Reading a nanobody interface on a bacterial SnoaL-like protein

The starting design was a 126-residue nanobody that sat against a bacterial SnoaL-like domain-containing protein, using all three of its CDR loops and part of its framework. All structures and outcomes here came from computation, not experiment.

Target sequence: MTSKTPAAEPNDLGKYFIERANAGDVDGLVALYEPDAVLAFPPGNLATGHAEIREVYEQFLAAAPVLTPGRQHPVLVSNDLALTASTLTTGEVAVEIARRQPDGTWLWTLDQPVLIP

Starting design: EVQLVESGGGVVQPGGSLRLSCAASGFTDDLREVYWYRQAAGIERELIASIWDDDFKFYVKSVKGRFTISRDNSENTMYLQMNSLRAEDTGLYYCAKPDPDRPNAVTNGGDFLDYWGQGTLVTVSS

A model of the two together, with the target as the first chain:
């Protein structure tokens, strides 16, 4: 099953990520990203573009993770860019840059999901 | 004194197999997060596989399907099973882990890895 509902607001991306990851929906996860987006996950690995991002999430979902929503931080918006951040219940801090698309929806262009002070 | 020691390297023909070991000593944590890197001559170290927490195993494209990472906590040892070896797999193989008690910096490379072994040499030649 693949969800492609576009994000009307920047924080929709994080909500859809949790839903789609828990549903095992790798196509839906990749659809959250711009075609040339960069994902820094797992630590030490950079995935550039949909094909590499898909590869990371295929391996991640094979472990059948169960994600719970964390605490979302206030979104910072400037022009067509938004900084989104969440502190997960497991203690990791995820930070992303989303970009507003021509149709007004949002996609992630940079994603650093393991940002730990 | 904390230490990581790799072993199991050697000379093997293309298509062959090797199992590398990464023995840990002196650590106060379990082996929840371990990384395998390799370094070919003239190239920077590259991540090839990692295991995080209980079951998240990650492999880069060049080794996926051929290499398997595993853990034996009773022996405080990680393993890298390498099958279908190719000439381009030749290199020095390292295991590495972060310090569980130090705040990690967010980086794109191995900067967050505090402990490294000395490496074990794998040579794939006909």
């Amino acid at each position: 099953m693949t969800s492609k509902t576009p994000a009307a607001e920047p924080n929709d991306l994080g909500k859809y990520f949790i839903e789609r990851a828990n549903a095992g929906d790798v196509d839906g996860l990749v659809a959250l990203y711009e075609p040339d987006a960069v994902l820094a996950f797992p630590p030490g690995n950079l995935a550039t573009g949909h094909a590499e991002i898909r590869e990371v999430y295929e391996q991640f979902l094979a472990a059948a993770p169960v994600l719970t929503p964390g605490r979302q931080h206030p979104v910072l918006v400037s022009n067509d860019l938004a900084l989104t951040a969440s502190t997960l219940t497991t203690g990791e801090v995820a930070v992303e840059i989303a970009r507003r698309q021509p149709d007004g929806t949002w996609l992630w262009t940079l994603d650093q999901p393991v940002l730990i002070p | 004194e904390v230490q990581l020691v790799e072993s199991g390297g050697g000379v093997v023909q293309p298509g062959g197999s090797l199992r590398l070991s990464c023995a840990a000593s002196g650590f106060t944590d379990d082996l929840r997060e371990v990384y395998w890197y390799r370094q070919a001559a003239g190239i920077e170290r590259e991540l090839i596989a990692s295991i995080w927490d209980d079951d998240f195993k990650f492999y880069v494209k060049s080794v996926k399907g051929r290499f398997t990472i595993s853990r034996d906590n009773s022996e405080n040892t990680m393993y890298l099973q390498m099958n279908s070896l190719r000439a381009e797999d030749t290199g020095l193989y390292y295991c590495a882990k972060p310090d569980p008690d130090r705040p990690n910096a967010v980086t794109n490379g191995g900067d967050f890895l505090d402990y490294w072994g000395q490496g074990t040499l794998v040579t794939v030649s006909s």

Numbering runs sequentially along each chain, not by an antibody scheme. In CDR2, the binder's Trp52, Phe56 and Phe58 lay across a target surface that included Phe41, Pro42, Val114 and the helix bearing Val56, Gln59 and Phe60. Binder Tyr35 in CDR1 and Phe112 in CDR3 met the target's Pro43 turn, while binder Val106 and Asn108 touched target Gln112 and Leu46, respectively. From the framework, Leu47 rested on target Asn45 and Lys64 formed a salt bridge with target Glu55. Each candidate was compared with the parent sequence, meaning the best design up to that point.

The first candidate combined Y35F, F58Q and Y59Q. Binder Tyr35 had rested on target Pro43, Phe58 had touched target Pro42, Asn45, Val56 and Gln59, and the backbone of Tyr59 had hydrogen-bonded to that same glutamine. If the binder took on these edits, the prediction ran, its engagement would be greatly impaired. The candidate could not be placed reliably on the target. Losing the well-surrounded ring at position 58 was a plausible cause, but the three edits could not be separated.

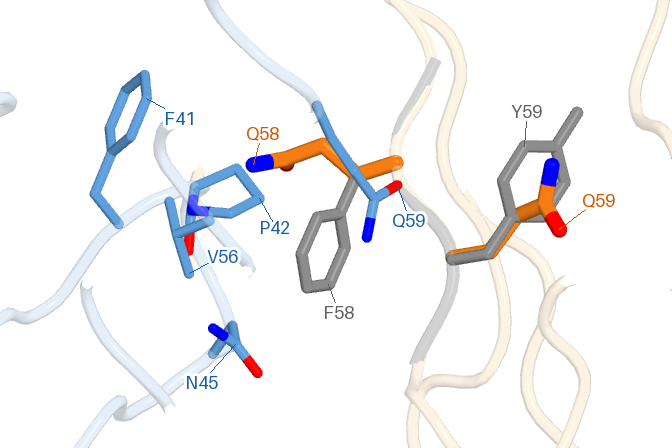
F58Q and Y59Q laid onto the parent's pose, with old side chains in gray, new ones in orange, and target Phe41, Pro42, Asn45, Val56 and Gln59 in blue. Throughout, dashed lines are the polar contacts of just the one model drawn; the description keeps to bonds found in a majority of the models.

The next candidate paired Y35G with F58Q, replacing both the ring on target Pro43 and the ring between target Pro42 and the helix. Put simply, the pair was predicted to make the binder stick far less tightly. Again no dependable arrangement emerged. Both edits removed aromatic surface, and either might have been responsible.

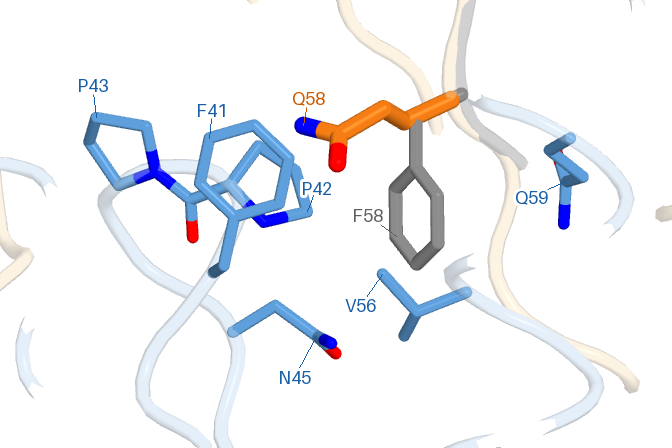
F58Q laid onto the parent's pose, beside target Phe41, Pro42, Pro43, Asn45, Val56 and Gln59.

R102N changed a CDR3 arginine that had made no consistent contact with the target. Judged against the parent sequence, it conferred greatly improved predicted binding. Asn102 made no lasting contact either, but binder Val106 now settled against target Pro43, Val114 and Pro117. The benefit therefore seemed indirect, with the shorter, uncharged residue perhaps letting the loop seat its valine on a nonpolar patch. R102N was carried forward.

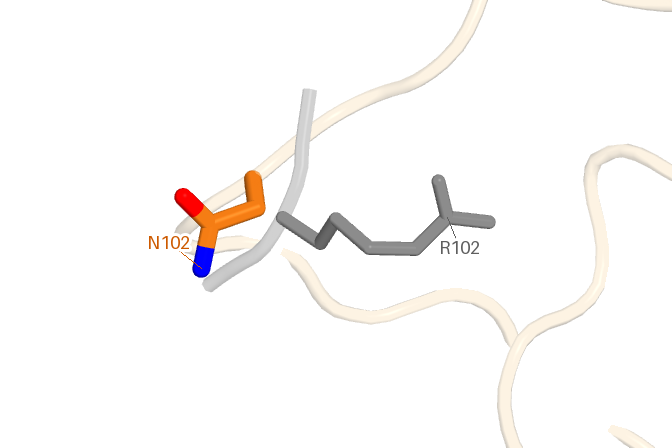
R102N in the binder, with no target residue near enough to be drawn.

P103W replaced the neighboring CDR3 proline, which had only grazed target Pro117. The computed verdict on binding: much worsened. The tryptophan reached target Ile116, and binder Trp52 and Phe112 gained contacts at the target's Pro43–Gly44 turn. However, binder Val106 and Leu47 lost their contacts with that turn, and Lys64 no longer packed against target Glu55. Accommodating the bulky ring probably shifted the binder, and the edit was dropped.

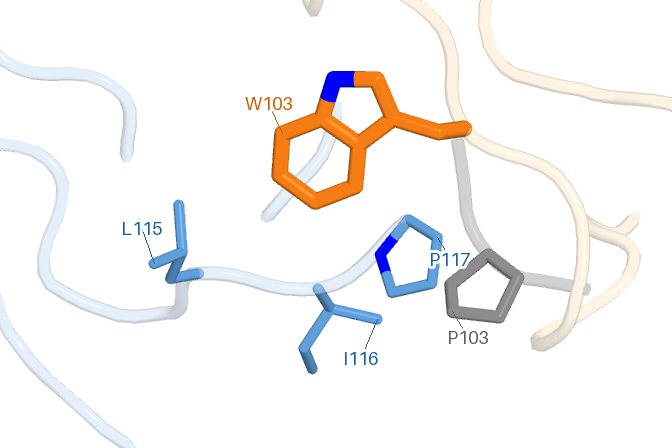
P103W near target Leu115, Ile116 and Pro117, with the parent laid onto the new pose.

F58G removed the CDR2 side chain that lay among target Pro42, Asn45, Val56 and Gln59. Summed up in a word, the prediction was worse, and by a wide margin. No trustworthy placement was found. This single edit showed that Phe58 mattered in its own right, probably by filling the space between the target's strands and helix.

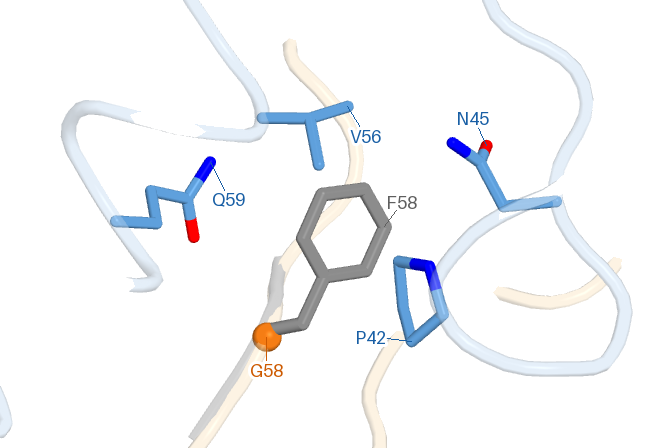
F58G laid onto the parent's pose, among target Pro42, Asn45, Val56 and Gln59.

T107I altered a CDR3 threonine that had lightly brushed target Gly44. Once it was introduced, the nanobody became a weaker binder in the model. Ile107 found no stable contact, and neighboring Val106 lost its packing against target Pro43, Val114 and Pro117. The threonine may have helped shape the loop through its small size or its hydroxyl, and it was retained.

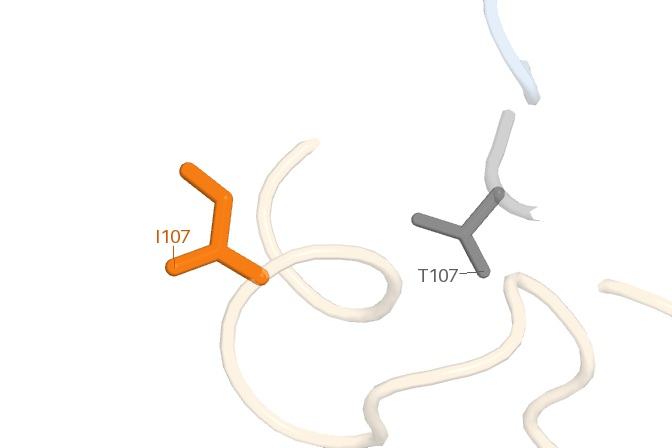
T107I with the parent laid onto the new pose and no target residue close enough to be drawn.

F56N exchanged the CDR2 ring that touched target Phe41, Pro42, Gln59 and Phe60 for a small amide. If the binder took on this edit, its engagement was expected to be severely impaired. Asn56 merely skimmed target Ala63, while binder Trp52 traded target Val114 for Pro42. A short polar side chain presumably could not replace a ring nestled against aromatic residues, so Phe56 stayed.

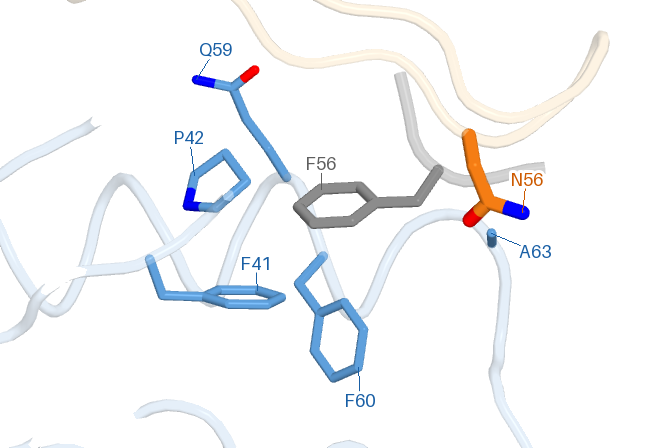
F56N beside target Phe41, Pro42, Gln59, Phe60 and Ala63.

N108L put a hydrophobic side chain where the CDR3 asparagine had rested on target Leu46. Put simply, the binder was predicted to stick about as it had before. Leu108 touched target Gly44 and Asn45 as well as Leu46, but the broader contact brought no clear benefit, and the parent sequence was kept.

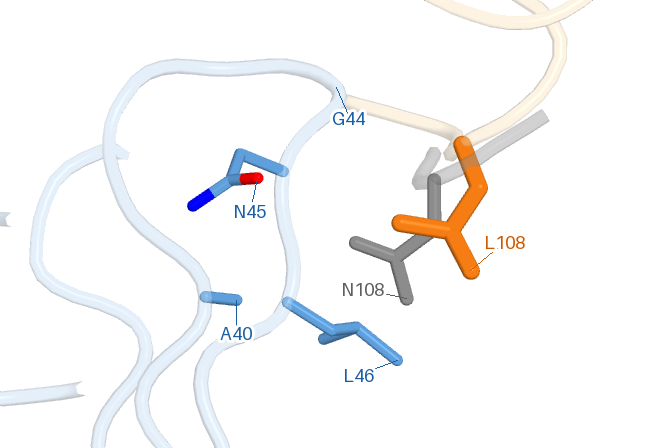
N108L beside target Ala40, Gly44, Asn45 and Leu46.

W52Y and K57P came together in CDR2, where Trp52 had leaned on target Phe41 and Val114, and Lys57 had scarcely reached target Gln59. Judged against the parent sequence, they conferred improved predicted binding. Tyr52 kept the tryptophan's partners and added target Pro43, while Pro57 remained at the margin. The smaller ring may have fitted better, or proline may have stiffened the backbone between binder Phe56 and Phe58. Neither edit was tested alone, and both were carried forward.

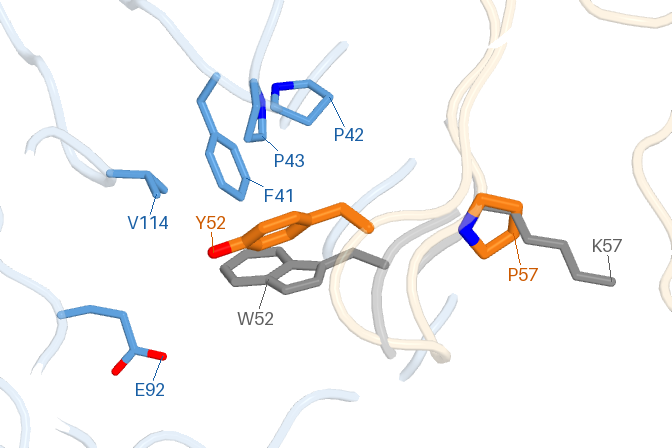
W52Y and K57P with target Phe41, Pro42, Pro43, Glu92 and Val114.

Y52L, F58I and F112H replaced three binder rings. Tyr52 had touched target Phe41, Pro43 and Val114, Phe58 had bridged the target's strands and helix, and Phe112 had covered target Pro43 and Gly44. The predicted verdict on binding: sharply worsened. With no reliable complex to inspect, the blame could not be divided, although branched side chains may have been poor substitutes for flat rings. None of these edits was kept.

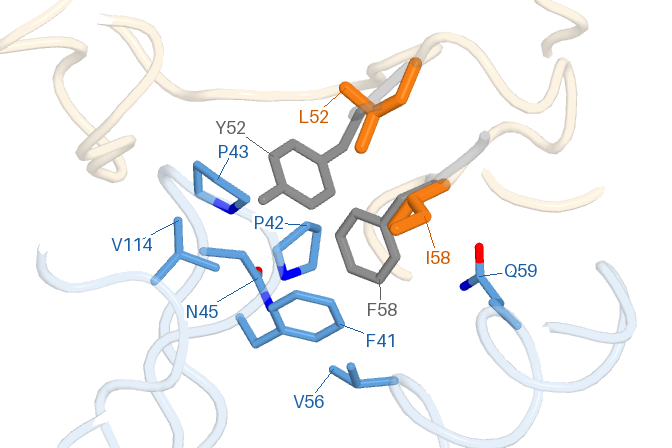
Y52L and F58I laid onto the parent's pose, near target Phe41, Pro42, Pro43, Asn45, Val56, Gln59 and Val114.

Y35N and V106L changed two binder residues that shared target Pro43, with the valine also touching target Val114 and Pro117. In a word, the predicted result was worse, and markedly so. Asn35 hydrogen-bonded to the backbone of target Pro43, and binder Tyr52 to target Glu92, but Leu106 held no regular contact and binder Leu47 came off target Gly44. The new hydrogen bonds apparently did not make up for the lost packing, and the pair was set aside.

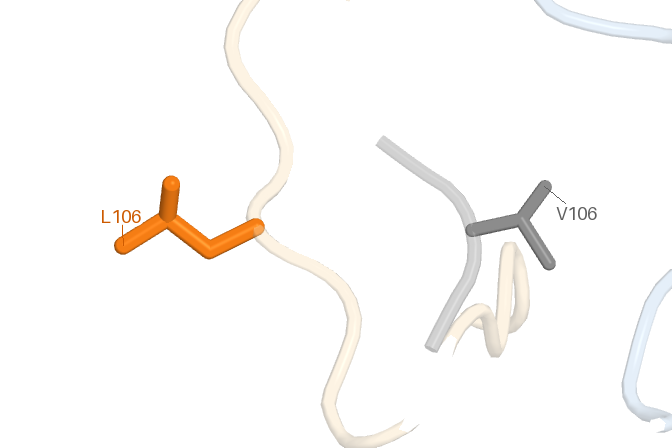
V106L with the parent laid onto the new pose and no target residue within drawing range.

P103K, A105V and N108Q all fell in CDR3. In the parent sequence, Pro103 now rested on target Pro117, Ala105 just reached target Leu115, and Asn108 lay on target Leu46. Once these edits were introduced, the nanobody became a tighter binder in the model. Lys103 hydrogen-bonded to the backbone of target Pro117, Val105 brushed target Leu115 and Ile116, and Gln108 touched target Gly44 as well as Leu46. Small gains along the loop may have added up, though no single edit could be credited. All three were carried forward.

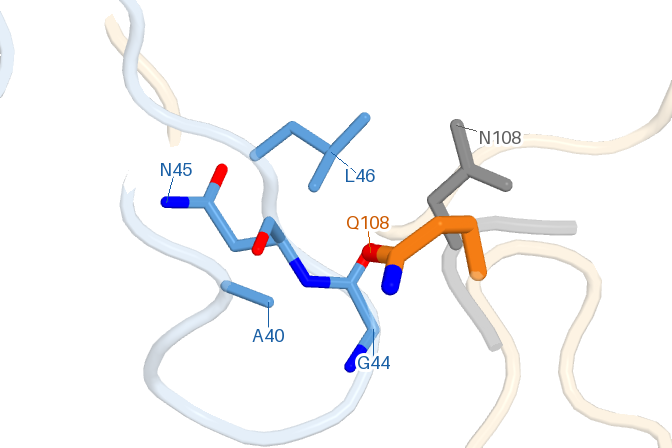
N108Q beside target Ala40, Gly44, Asn45 and Leu46.

V106G removed the binder side chain lying against target Pro43, Val114 and Pro117, at a residue whose backbone hydrogen-bonded to target Gln112 and to the backbone of target Leu115. If the binder took on this edit, its engagement was predicted to be impaired. Gly106 maintained none of those contacts. Since glycine can form the same backbone bonds, their loss suggested that the valine's packing had held the main chain in position. Val106 stayed.

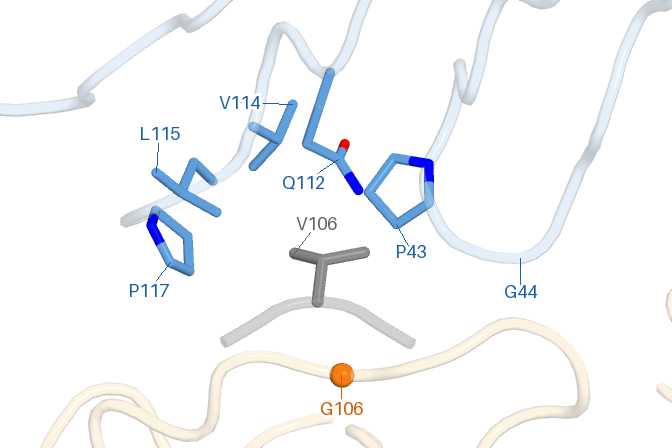
V106G with target Pro43, Gly44, Gln112, Val114, Leu115 and Pro117.

F56E put a negative charge in place of the binder ring that met target Phe41, Pro42, Gln59 and Phe60. Put simply, the binder was expected to stick much less tightly. Glu56 lay against target Ala62 and Ala63 instead. Binder Tyr52 gained a hydrogen bond to target Glu92, and binder Asp53 no longer sat close to that like charge, but Val106 lost its backbone bond to target Gln112. As with asparagine, leaving the aromatic patch uncovered probably outweighed any gain, and the edit was not kept.

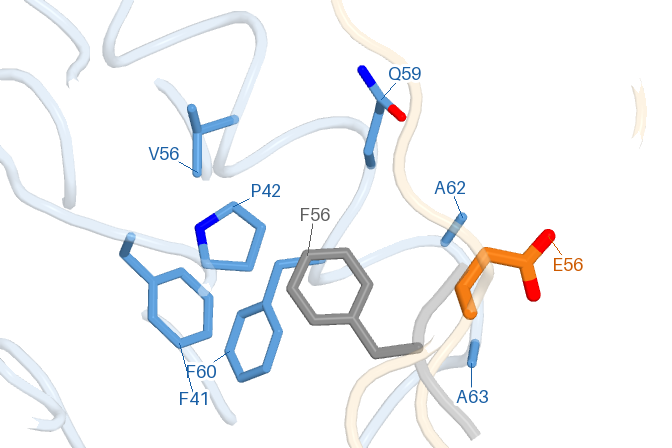
F56E near target Phe41, Pro42, Val56, Gln59, Phe60, Ala62 and Ala63.

Another candidate combined Y35I, S50L and F58L. Binder Tyr35 had lain on target Pro43, Ser50 in CDR2 had made glancing contact with target Pro42, and Phe58 had sat between that proline and the helix. Judged against the parent sequence, the set conferred greatly diminished predicted binding and was discarded. No convincing placement emerged. Hydrophobic character alone seemed insufficient, whether because rings were lost or because Leu50 crowded the site.

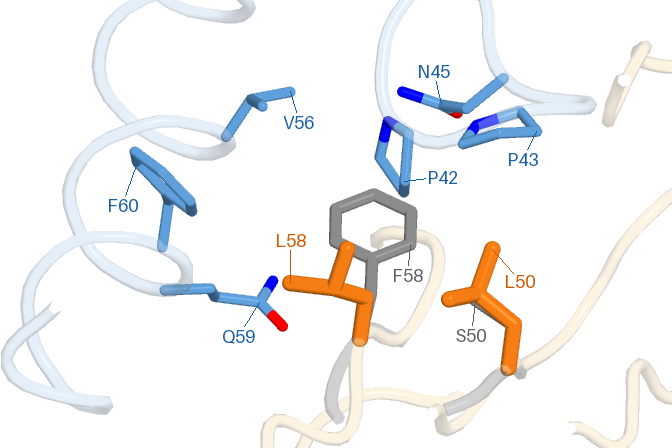
F58L and S50L laid onto the parent's pose, near target Pro42, Pro43, Asn45, Val56, Gln59 and Phe60.

F58V substituted a small branched side chain for the binder ring among target Pro42, Asn45, Val56 and Gln59. The computed verdict on binding: greatly worsened. This candidate also could not be positioned with confidence. Valine, though nonpolar, was probably too short to span the space that phenylalanine filled, and the parent sequence stood.

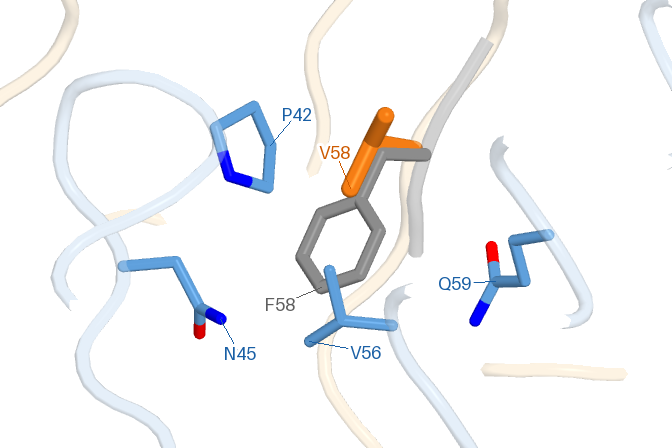
F58V laid onto the parent's pose, among target Pro42, Asn45, Val56 and Gln59.

The best design overall carried W52Y, K57P, R102N, P103K, A105V and N108Q. Its predicted binding was far better than that of the start, and its interface was modelled with confidence.

Final design: EVQLVESGGGVVQPGGSLRLSCAASGFTDDLREVYWYRQAAGIERELIASIYDDDFPFYVKSVKGRFTISRDNSENTMYLQMNSLRAEDTGLYYCAKPDPDNKNVVTQGGDFLDYWGQGTLVTVSS

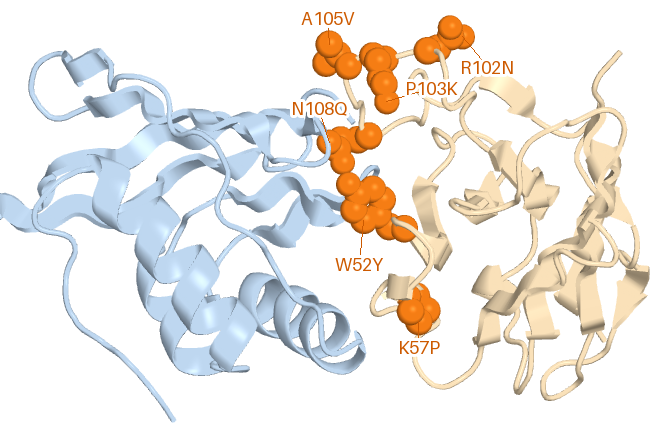
The whole final complex, with the target in pale blue, the binder in pale orange, and side chains that differ from the start as orange spheres.

Against this target, the predictions favored aromatic CDR2 side chains over the surface around target Phe41, Pro42 and the adjoining helix. Binder positions 56 and 58 did best with phenylalanine. Polar or charged replacements at 56 were costly, and every candidate altered at 58 fared far worse. Position 52 accepted tryptophan but did better as tyrosine alongside Pro57. Keeping Tyr35 and Phe112 on target Pro43 looked prudent, although neither was edited alone.

In CDR3, the predictions favored valine at 106, seated on target Pro43, Val114 and Pro117 with its backbone paired to target Leu115. Binder Asn102 and Thr107 appeared to support that seating despite making little contact themselves, and Lys103, Val105 and Gln108 helped as a group, with position 108 tolerating some variety. The choices to avoid in this loop were arginine at 102, tryptophan at 103, glycine at 106 and isoleucine at 107, each of which went with poorer packing at position 106.